# Designing a minibinder against a Polaromonas DUF1488 family protein

The target is a DUF1488 family protein from an unclassified Polaromonas, possibly one domain of it.

Target sequence: MAATPTYTVNMVDANSLSADARAAAELRFRMALEFALGDPEYVLPSLQAYMLAQTLQEDLPLEGASEAEEQVIALWQHAETDAILAAMRPLGDNQDNARFEIVPL

Starting minibinder: SRLERIADNIDYLEEKMEDANDGQRKQLFRLALRYIRQFVRADPDAKEEMLDYMDEIYEKHPGVSPEVYYEYRDEIEEI

The predicted pose of the binder on its target:
């Protein structure tokens, strides 16, 4: 694991979770995300591209993204699926509105 | 291509929903709806086919949130 984190994961809109349970879910999310993404040194540059696409997705022309940007977005989306699975695995079915925000530091 | 990569991620999500527990499935469902919206925004001519597809996913997985489903469906209809 990296010695200095480059982002945080925040579970928002969770229903009736203790602070400890929320923090554990956030950690499971991050660990699974980083495992799926692979090389830790790759994470920072691809996170910047992913966060740009997510932040501006509604305002960007769809044909404006480069092929490299599209590949990074697809990689992060694939990794988010694994991260959600890991984060939610021990949690109950009462988290209808919960979501995870990836926030750059 | 972008459309192919979005479709691949939807396929992966649907595959994972089949063996997911209820909590995982609810969150994967929200993500699948987001990607369907992305697909329709990228290719508006596919709107009716993708609405039919998201209806199929919804019917297949009892227990997912109807509120989340209809919210996304209304938004996609507006595209």
């Amino acid at each position: 694991m990296a010695a200095t984190p480059t982002y945080t994961v925040n579970m928002v809109d969770a229903n009736s979770l203790s602070a400890d349970a929320r923090a554990a879910a956030e950690l499971r999310f991050r660990m699974a995300l980083e495992f799926a993404l692979g090389d830790p040194e790759y994470v920072l540059p691809s996170l910047q591209a992913y966060m740009l696409a997510q932040t501006l997705q509604e305002d960007l022309p769809l044909e404006g993204a480069s092929e490299a940007e599209e590949q990074v977005i697809a990689l992060w989306q694939h990794a988010e699926t694994d991260a959600i699975l890991a984060a939610m695995r021990p949690l109950g079915d009462n988290q209808d509105n919960a979501r995870f925000e990836i926030v750059p530091l | 291509s972008r459309l192919e990569r979005i479709a691949d991620n939807i396929d992966y999500l649907e595959e994972k929903m089949e063996d997911a527990n209820d909590g995982q499935r609810k969150q994967l469902f929200r993500l699948a709806l987001r990607y369907i919206r992305q697909f329709v925004r990228a290719d508006p001519d596919a709107k009716e086919e993708m609405l039919d597809y998201m209806d199929e996913i919804y019917e297949k997985h009892p227990g997912v949130s109807p509120e989340v489903y209809y919210e996304y469906r209304d938004e996609i209809e507006e595209i």

Every structure and outcome here is a computed prediction, and none rests on a binding measurement.

## Helices 1 and 2 and the loop between them

Q: What does R2Y+Q38I+R41Y do to the starting design?

A: Predicted binding is essentially unchanged, so the start remains the incumbent, the best design so far. Binder Y2 lies against target L62 and E70 as arginine did, without the salt bridge to E70. I38 gives up hydrogen bonds to target Q57 and Q77, while Y41 settles against target D59 and L60. Losses and gains may cancel.

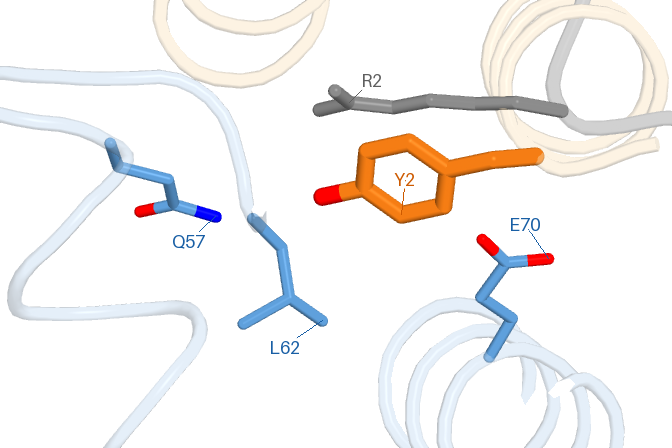
R2Y near target Q57, L62 and E70, with the old side chain gray, the new one orange and target residues blue. These views use one predicted model apiece and draw its polar contacts as dashes; the text follows the consensus of the predictions, so the two can differ.

Q: How does A7L+D19G+G23K fare?

A: It ranks far worse, and no reliable complex emerges. Binder A7 and D19 had no lasting contact with the target, while G23 grazed target M88, G92 and D93. Lysine may not fit where glycine approaches so closely, though glycine at 19 could also loosen helix 1.

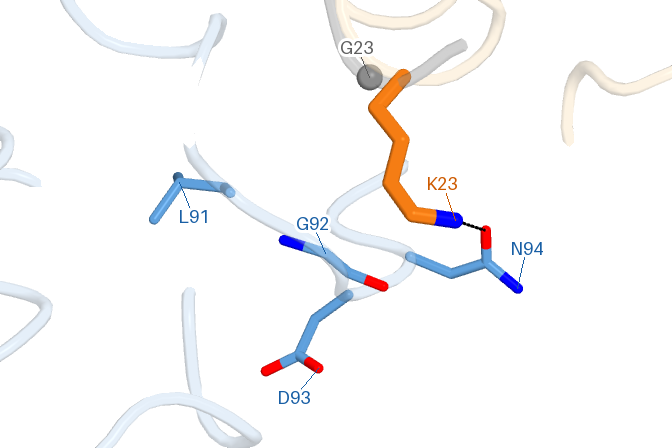
G23K beside target L91, G92, D93 and N94.

Q: What follows from N21I+Y35S+R41Y?

A: Predicted binding is much weaker, and the binder's placement becomes uncertain. Isoleucine cannot make the side-chain hydrogen bond from binder N21 to the target's R89 backbone, and serine is probably too short to reach target Q77 as Y35 did. R41Y appeared earlier without a net penalty, so the other mutations are likelier causes.

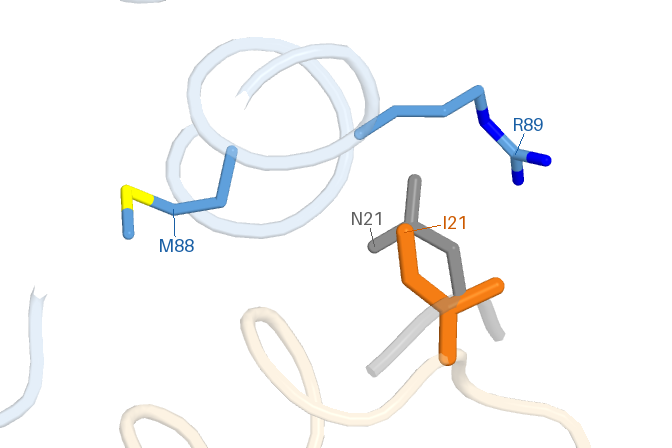
N21I with target M88 and R89.

Q: Does D22E, at the start of helix 2, make a difference?

A: Predicted affinity stays about level, and the incumbent stands. The longer side chain touches target D93 but still puts one negative charge beside another, so any repulsion presumably remains. Binder R30 also loses its hydrogen bond to the target's D96 backbone.

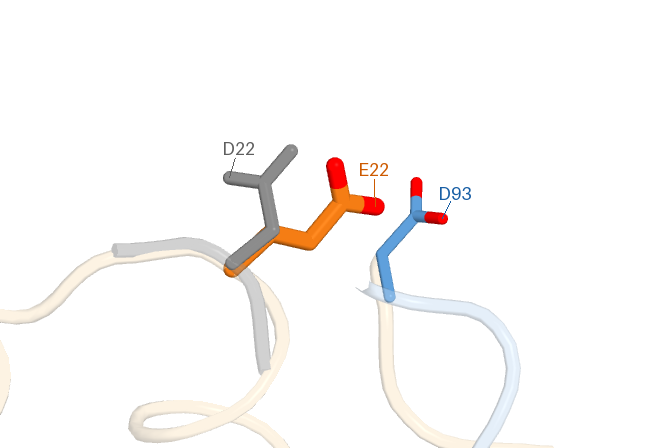
D22E next to target D93.

Q: What happens with N9G+D22Q+A42L?

A: Predicted binding is stronger, and this design becomes the incumbent. Binder Q22 rests against target D93 without the like charge, L42 just reaches target L62, and G9 gives up asparagine's hydrogen bond to target Q77. Relief of repulsion is a plausible benefit, consistent with glutamate making no difference at 22, but no mutation can be credited individually.

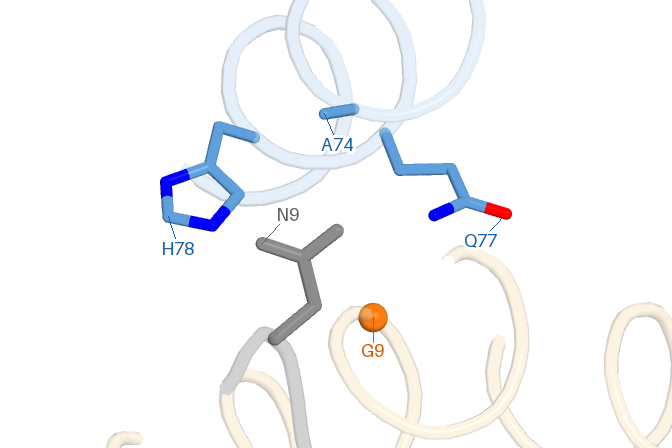
N9G near target A74, Q77 and H78.

## Along the helical binding face

Q: What is the effect of Q38R in helix 2?

A: Predicted affinity decreases. Binder Q38 lies against target Q54 in the incumbent, whereas arginine lies against Q57 and makes no salt bridge. A long, charged side chain may be poorly matched to this patch of neutral glutamines.

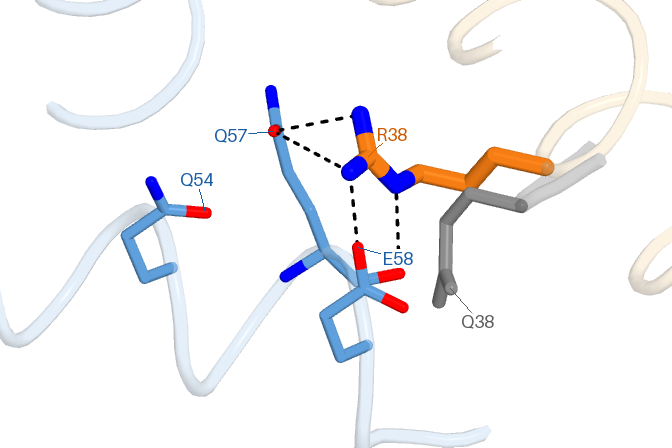
Q38R among target Q54, Q57 and E58.

Q: How does the incumbent respond to K26N+Y35N+L42M?

A: The variant is predicted to bind far more weakly. Binder N26 hydrogen-bonds to the target's D96 backbone but lacks lysine's salt bridge to that residue. N35 hydrogen-bonds to target Q77, replacing tyrosine's packing there and its bond to E80. M42 makes no persistent contact. Any of these changes could contribute.

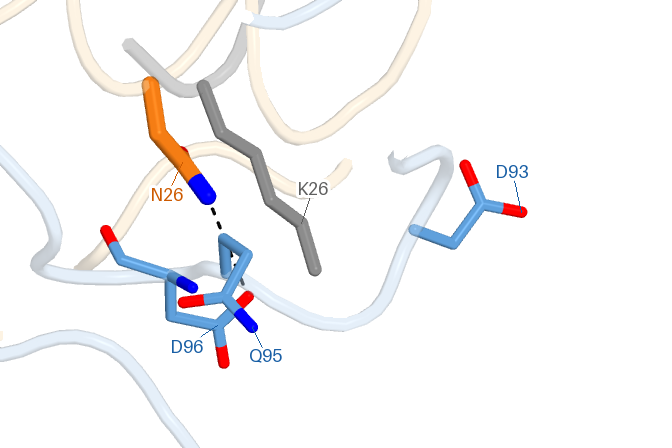
K26N alongside target D93, Q95 and D96.

Q: Where does L13H+A20G+V68M rank?

A: It ranks far worse, with no dependable binding arrangement. Binder L13 had leaned on target T81, and polar histidine may suit that spot less well. A20 made no regular contact and V68 only brushed target D96 and N97, so the contacts cannot settle the cause.

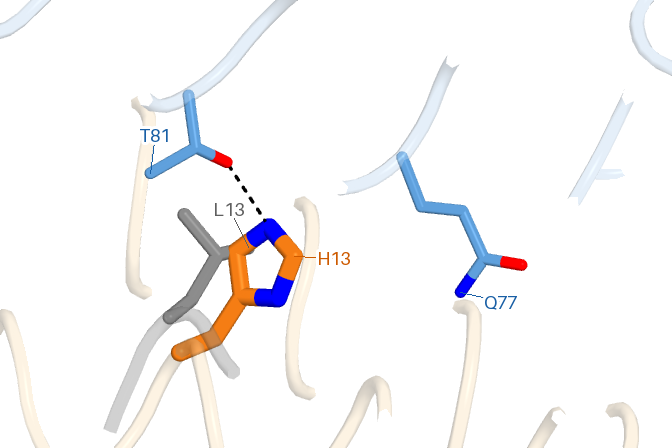
L13H near target Q77 and T81.

Q: What comes of R5L+L13I+Q24H?

A: Predicted binding is greatly reduced. Binder L5 loses arginine's salt bridge to target E70, while I13 still meets target T81. H24 stays against target L85, M88 and R89, but hydrogen-bonds to the backbone of M88 and R89 instead of L85. Binder N21 also lets go of the R89 backbone. Positions 5 and 24 are both plausible culprits.

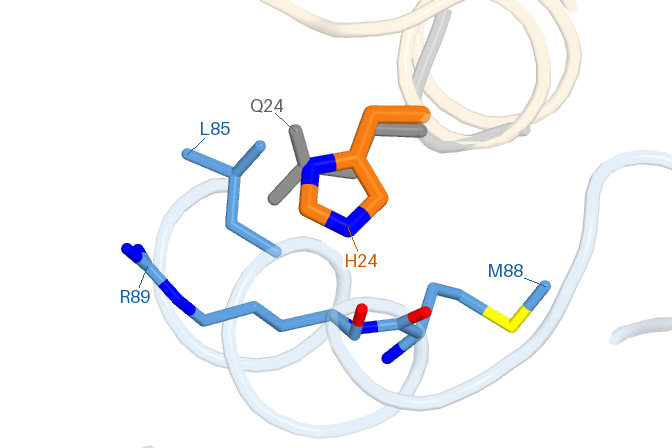
Q24H with target L85, M88 and R89.

Q: And Q24D by itself?

A: Predicted affinity decreases sharply. Aspartate gains a salt bridge to target R89 but loses the hydrogen bond to L85's backbone and the packing against M88 and R89. Binder N21 again loses its bond to R89. Glutamine's amide can donate a hydrogen bond to a backbone carbonyl, which aspartate cannot, and the new charge pair appears to be poor compensation.

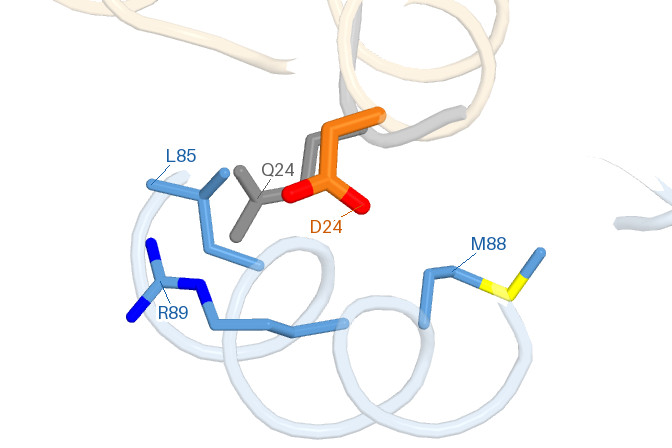
Q24D facing target L85, M88 and R89.

Q: What does L28W do in helix 2?

A: The design ranks far worse, and its position on the target cannot be predicted with confidence. Binder L28 had nestled against target I84 and L85. Tryptophan is also hydrophobic but much bulkier, which suggests that this patch has little spare room.

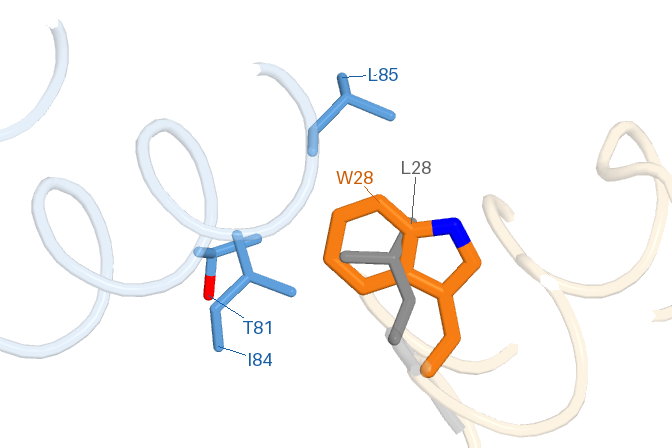
L28W by target T81, I84 and L85.

Q: How does Y12H+Q24Y+R34K turn out?

A: Predicted binding is much weaker, with no trustworthy model of the complex. Binder Y12 had covered target H78 and T81 and hydrogen-bonded to D82, binder Q24 had bonded to the target's L85 backbone, and binder R34 had paired with target E80. Histidine and lysine have less reach and tyrosine more bulk, but their effects cannot be separated here.

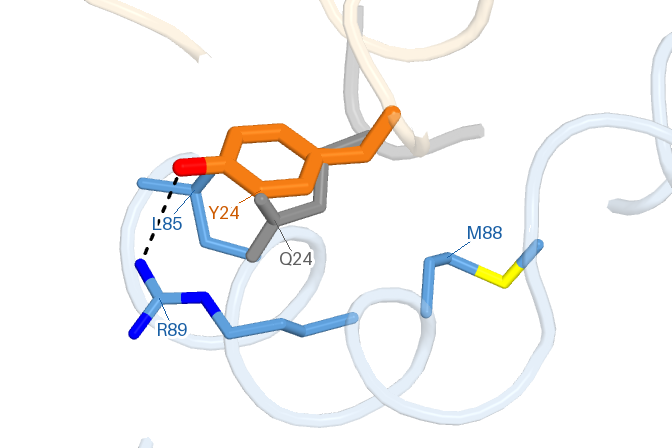
Q24Y near target L85, M88 and R89.

## Helix 1 side chains

Q: What is the result of K16Q?

A: Predicted binding is improved, and K16Q joins the incumbent. Glutamine lies against target L85 just as lysine did. Elsewhere, binder Y12 gains a hydrogen bond to target H78, and binder K26 engages target Q95. Removing a charge beside a hydrophobic residue may help, although the contacts at 16 do not themselves explain the gain.

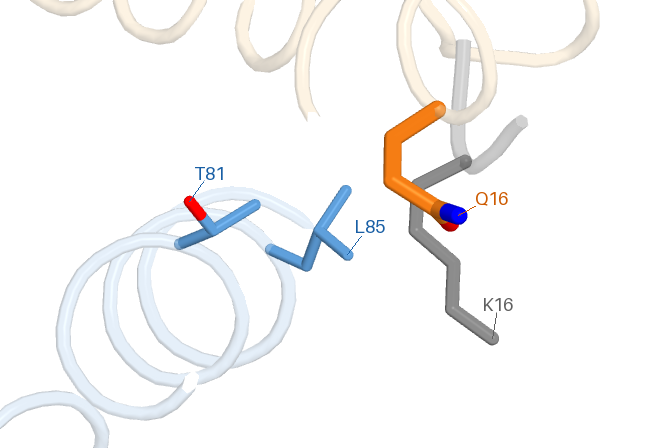
K16Q beside target T81 and L85.

Q: What about R5L on its own?

A: This variant is predicted to bind more weakly. Leucine keeps the packing against target E70 and I73 and the backbone hydrogen bond to target Q77, but cannot form a salt bridge with E70. Binder S1 also loses its backbone bond to E70. Position 5 seems to benefit from a positive charge as well as a long side chain.

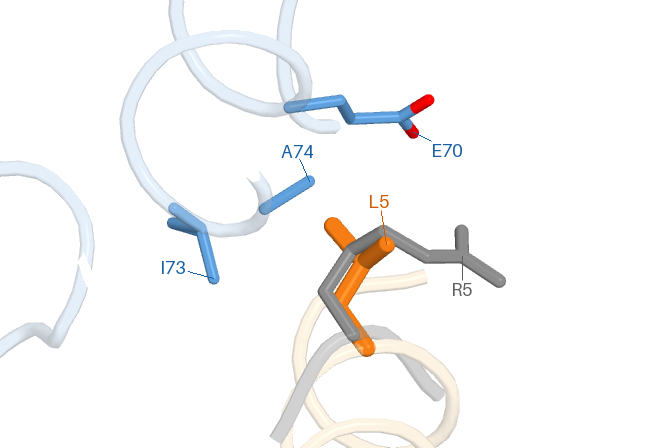
R5L with target E70, I73 and A74.

## Helix 2 and neighboring positions

Q: What does Q16Y+K26R+Q38S bring?

A: Predicted affinity decreases steeply. Binder Y16 still touches target L85. R26 only skims target N94, Q95 and D96, losing lysine's hydrogen bonds to N97 and the Q95 backbone, and S38 no longer reaches target Q54. The losses at 26 and 38 are likely contributors, and arginine's charge does not preserve lysine's contacts here.

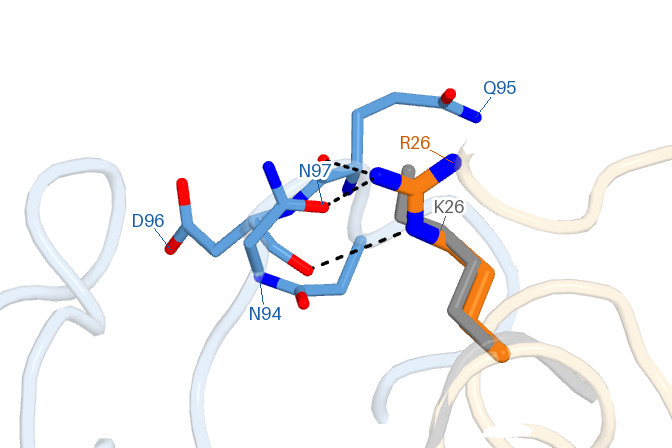
K26R near target N94, Q95, D96 and N97.

Q: How does L42H compare with the incumbent?

A: It ranks far worse. Binder L42 rests against target Q57 in the incumbent, whereas histidine finds no stable contact, as with methionine earlier. Binder K26 also trades its bond to the target's Q95 backbone for a salt bridge with D96. Leucine's branched, nonpolar shape may help seat this end of the helix.

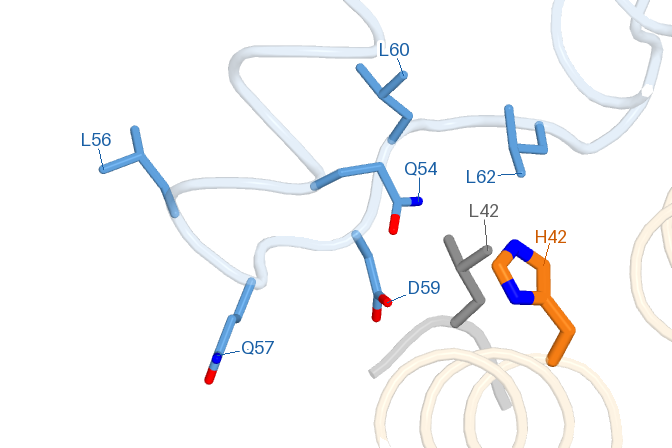
L42H amid target Q54, L56, Q57, D59, L60 and L62.

Q: What does Q24Y do without other mutations?

A: Predicted binding is far weaker. Tyrosine still lies against target L85, M88 and R89 but lacks the hydrogen bond to L85's backbone. Binder N21 loses its bond to target R89, and binder G23 its backbone pairing with target G92. Histidine and aspartate also lost the L85 bond and the N21 link to R89, suggesting that glutamine's size and amide hold this region in register.

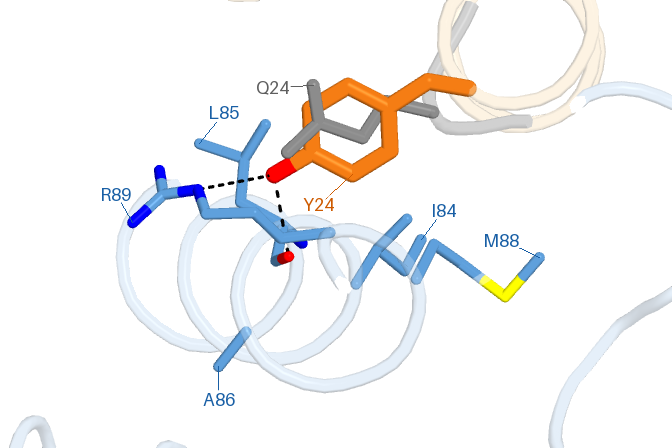
Q24Y among target I84, L85, A86, M88 and R89.

Q: How does L31R affect the design?

A: Predicted binding is sharply reduced. Arginine keeps leucine's contacts with target E80 and I84 and adds a salt bridge to E80, while binder S1 and R2 lose contacts with the target. The local contacts do not explain the drop. One possibility is the cost of burying a charge beside I84, when binder R34 already pairs with E80.

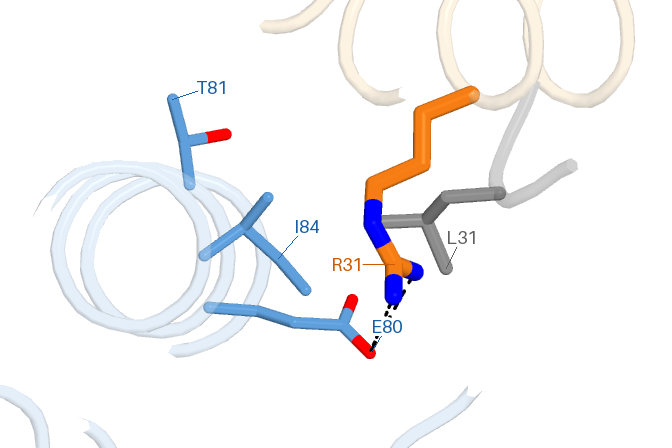
L31R next to target E80, T81 and I84.

Q: What happens with Q16A+Q38H+S65E?

A: The design is predicted to bind much more weakly. Binder A16 still meets target L85, and H38 hydrogen-bonds to the side chain of target Q54 instead of its backbone. E65 touches target N97 without serine's hydrogen bond, and binder R30 loses its bond to the N97 backbone. Disruption around N97 may matter, but no mutation is isolated.

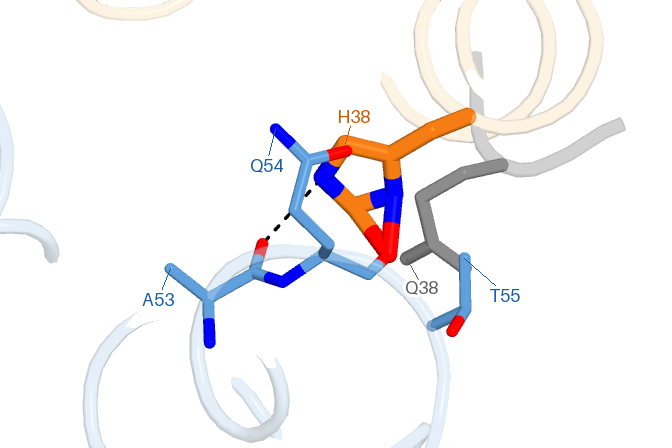
Q38H near target A53, Q54 and T55.

## The resulting design and its interface

The best design overall carries N9G+K16Q+D22Q+A42L. It is predicted to bind far more tightly than the start, with a confidently modelled interface.

Final sequence: SRLERIADGIDYLEEQMEDANQGQRKQLFRLALRYIRQFVRLDPDAKEEMLDYMDEIYEKHPGVSPEVYYEYRDEIEEI

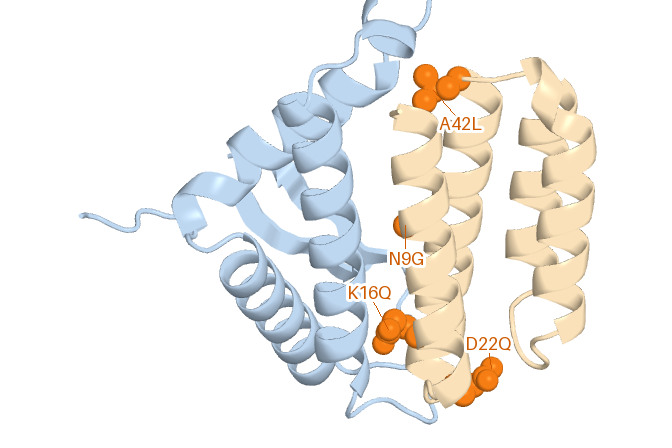
The whole final complex, with the target pale blue, the binder pale orange and side chains that differ from the start as orange spheres.

The predictions favor a compact hydrophobic center on the target's T81, I84 and L85, supplied by binder L13, L28 and L31. Next to it they favor glutamine at 24, hydrogen-bonded to the target's L85 backbone, with binder N21 and G23 engaging the backbone from target M88 to G92. Neutral glutamine is preferred to lysine at 16 and, less certainly, to an acid at 22.

Around this center, the models favor arginine at binder position 5 for target E70, leucine at 42 and glutamine over arginine at 38, although isoleucine there was tolerated alongside other mutations. They also support keeping binder Y12 for target H78 and D82, binder R34 and Y35 for target E80, and binder K26 and S65 for the target loop at Q95 to N97, though these were changed only in combination.

The predictions disfavor tryptophan at 28, histidine at 42 and every replacement tried at 24. They also argue against adding charge to the center just to make a salt bridge: both D24 and R31 form one, and both designs rank far worse.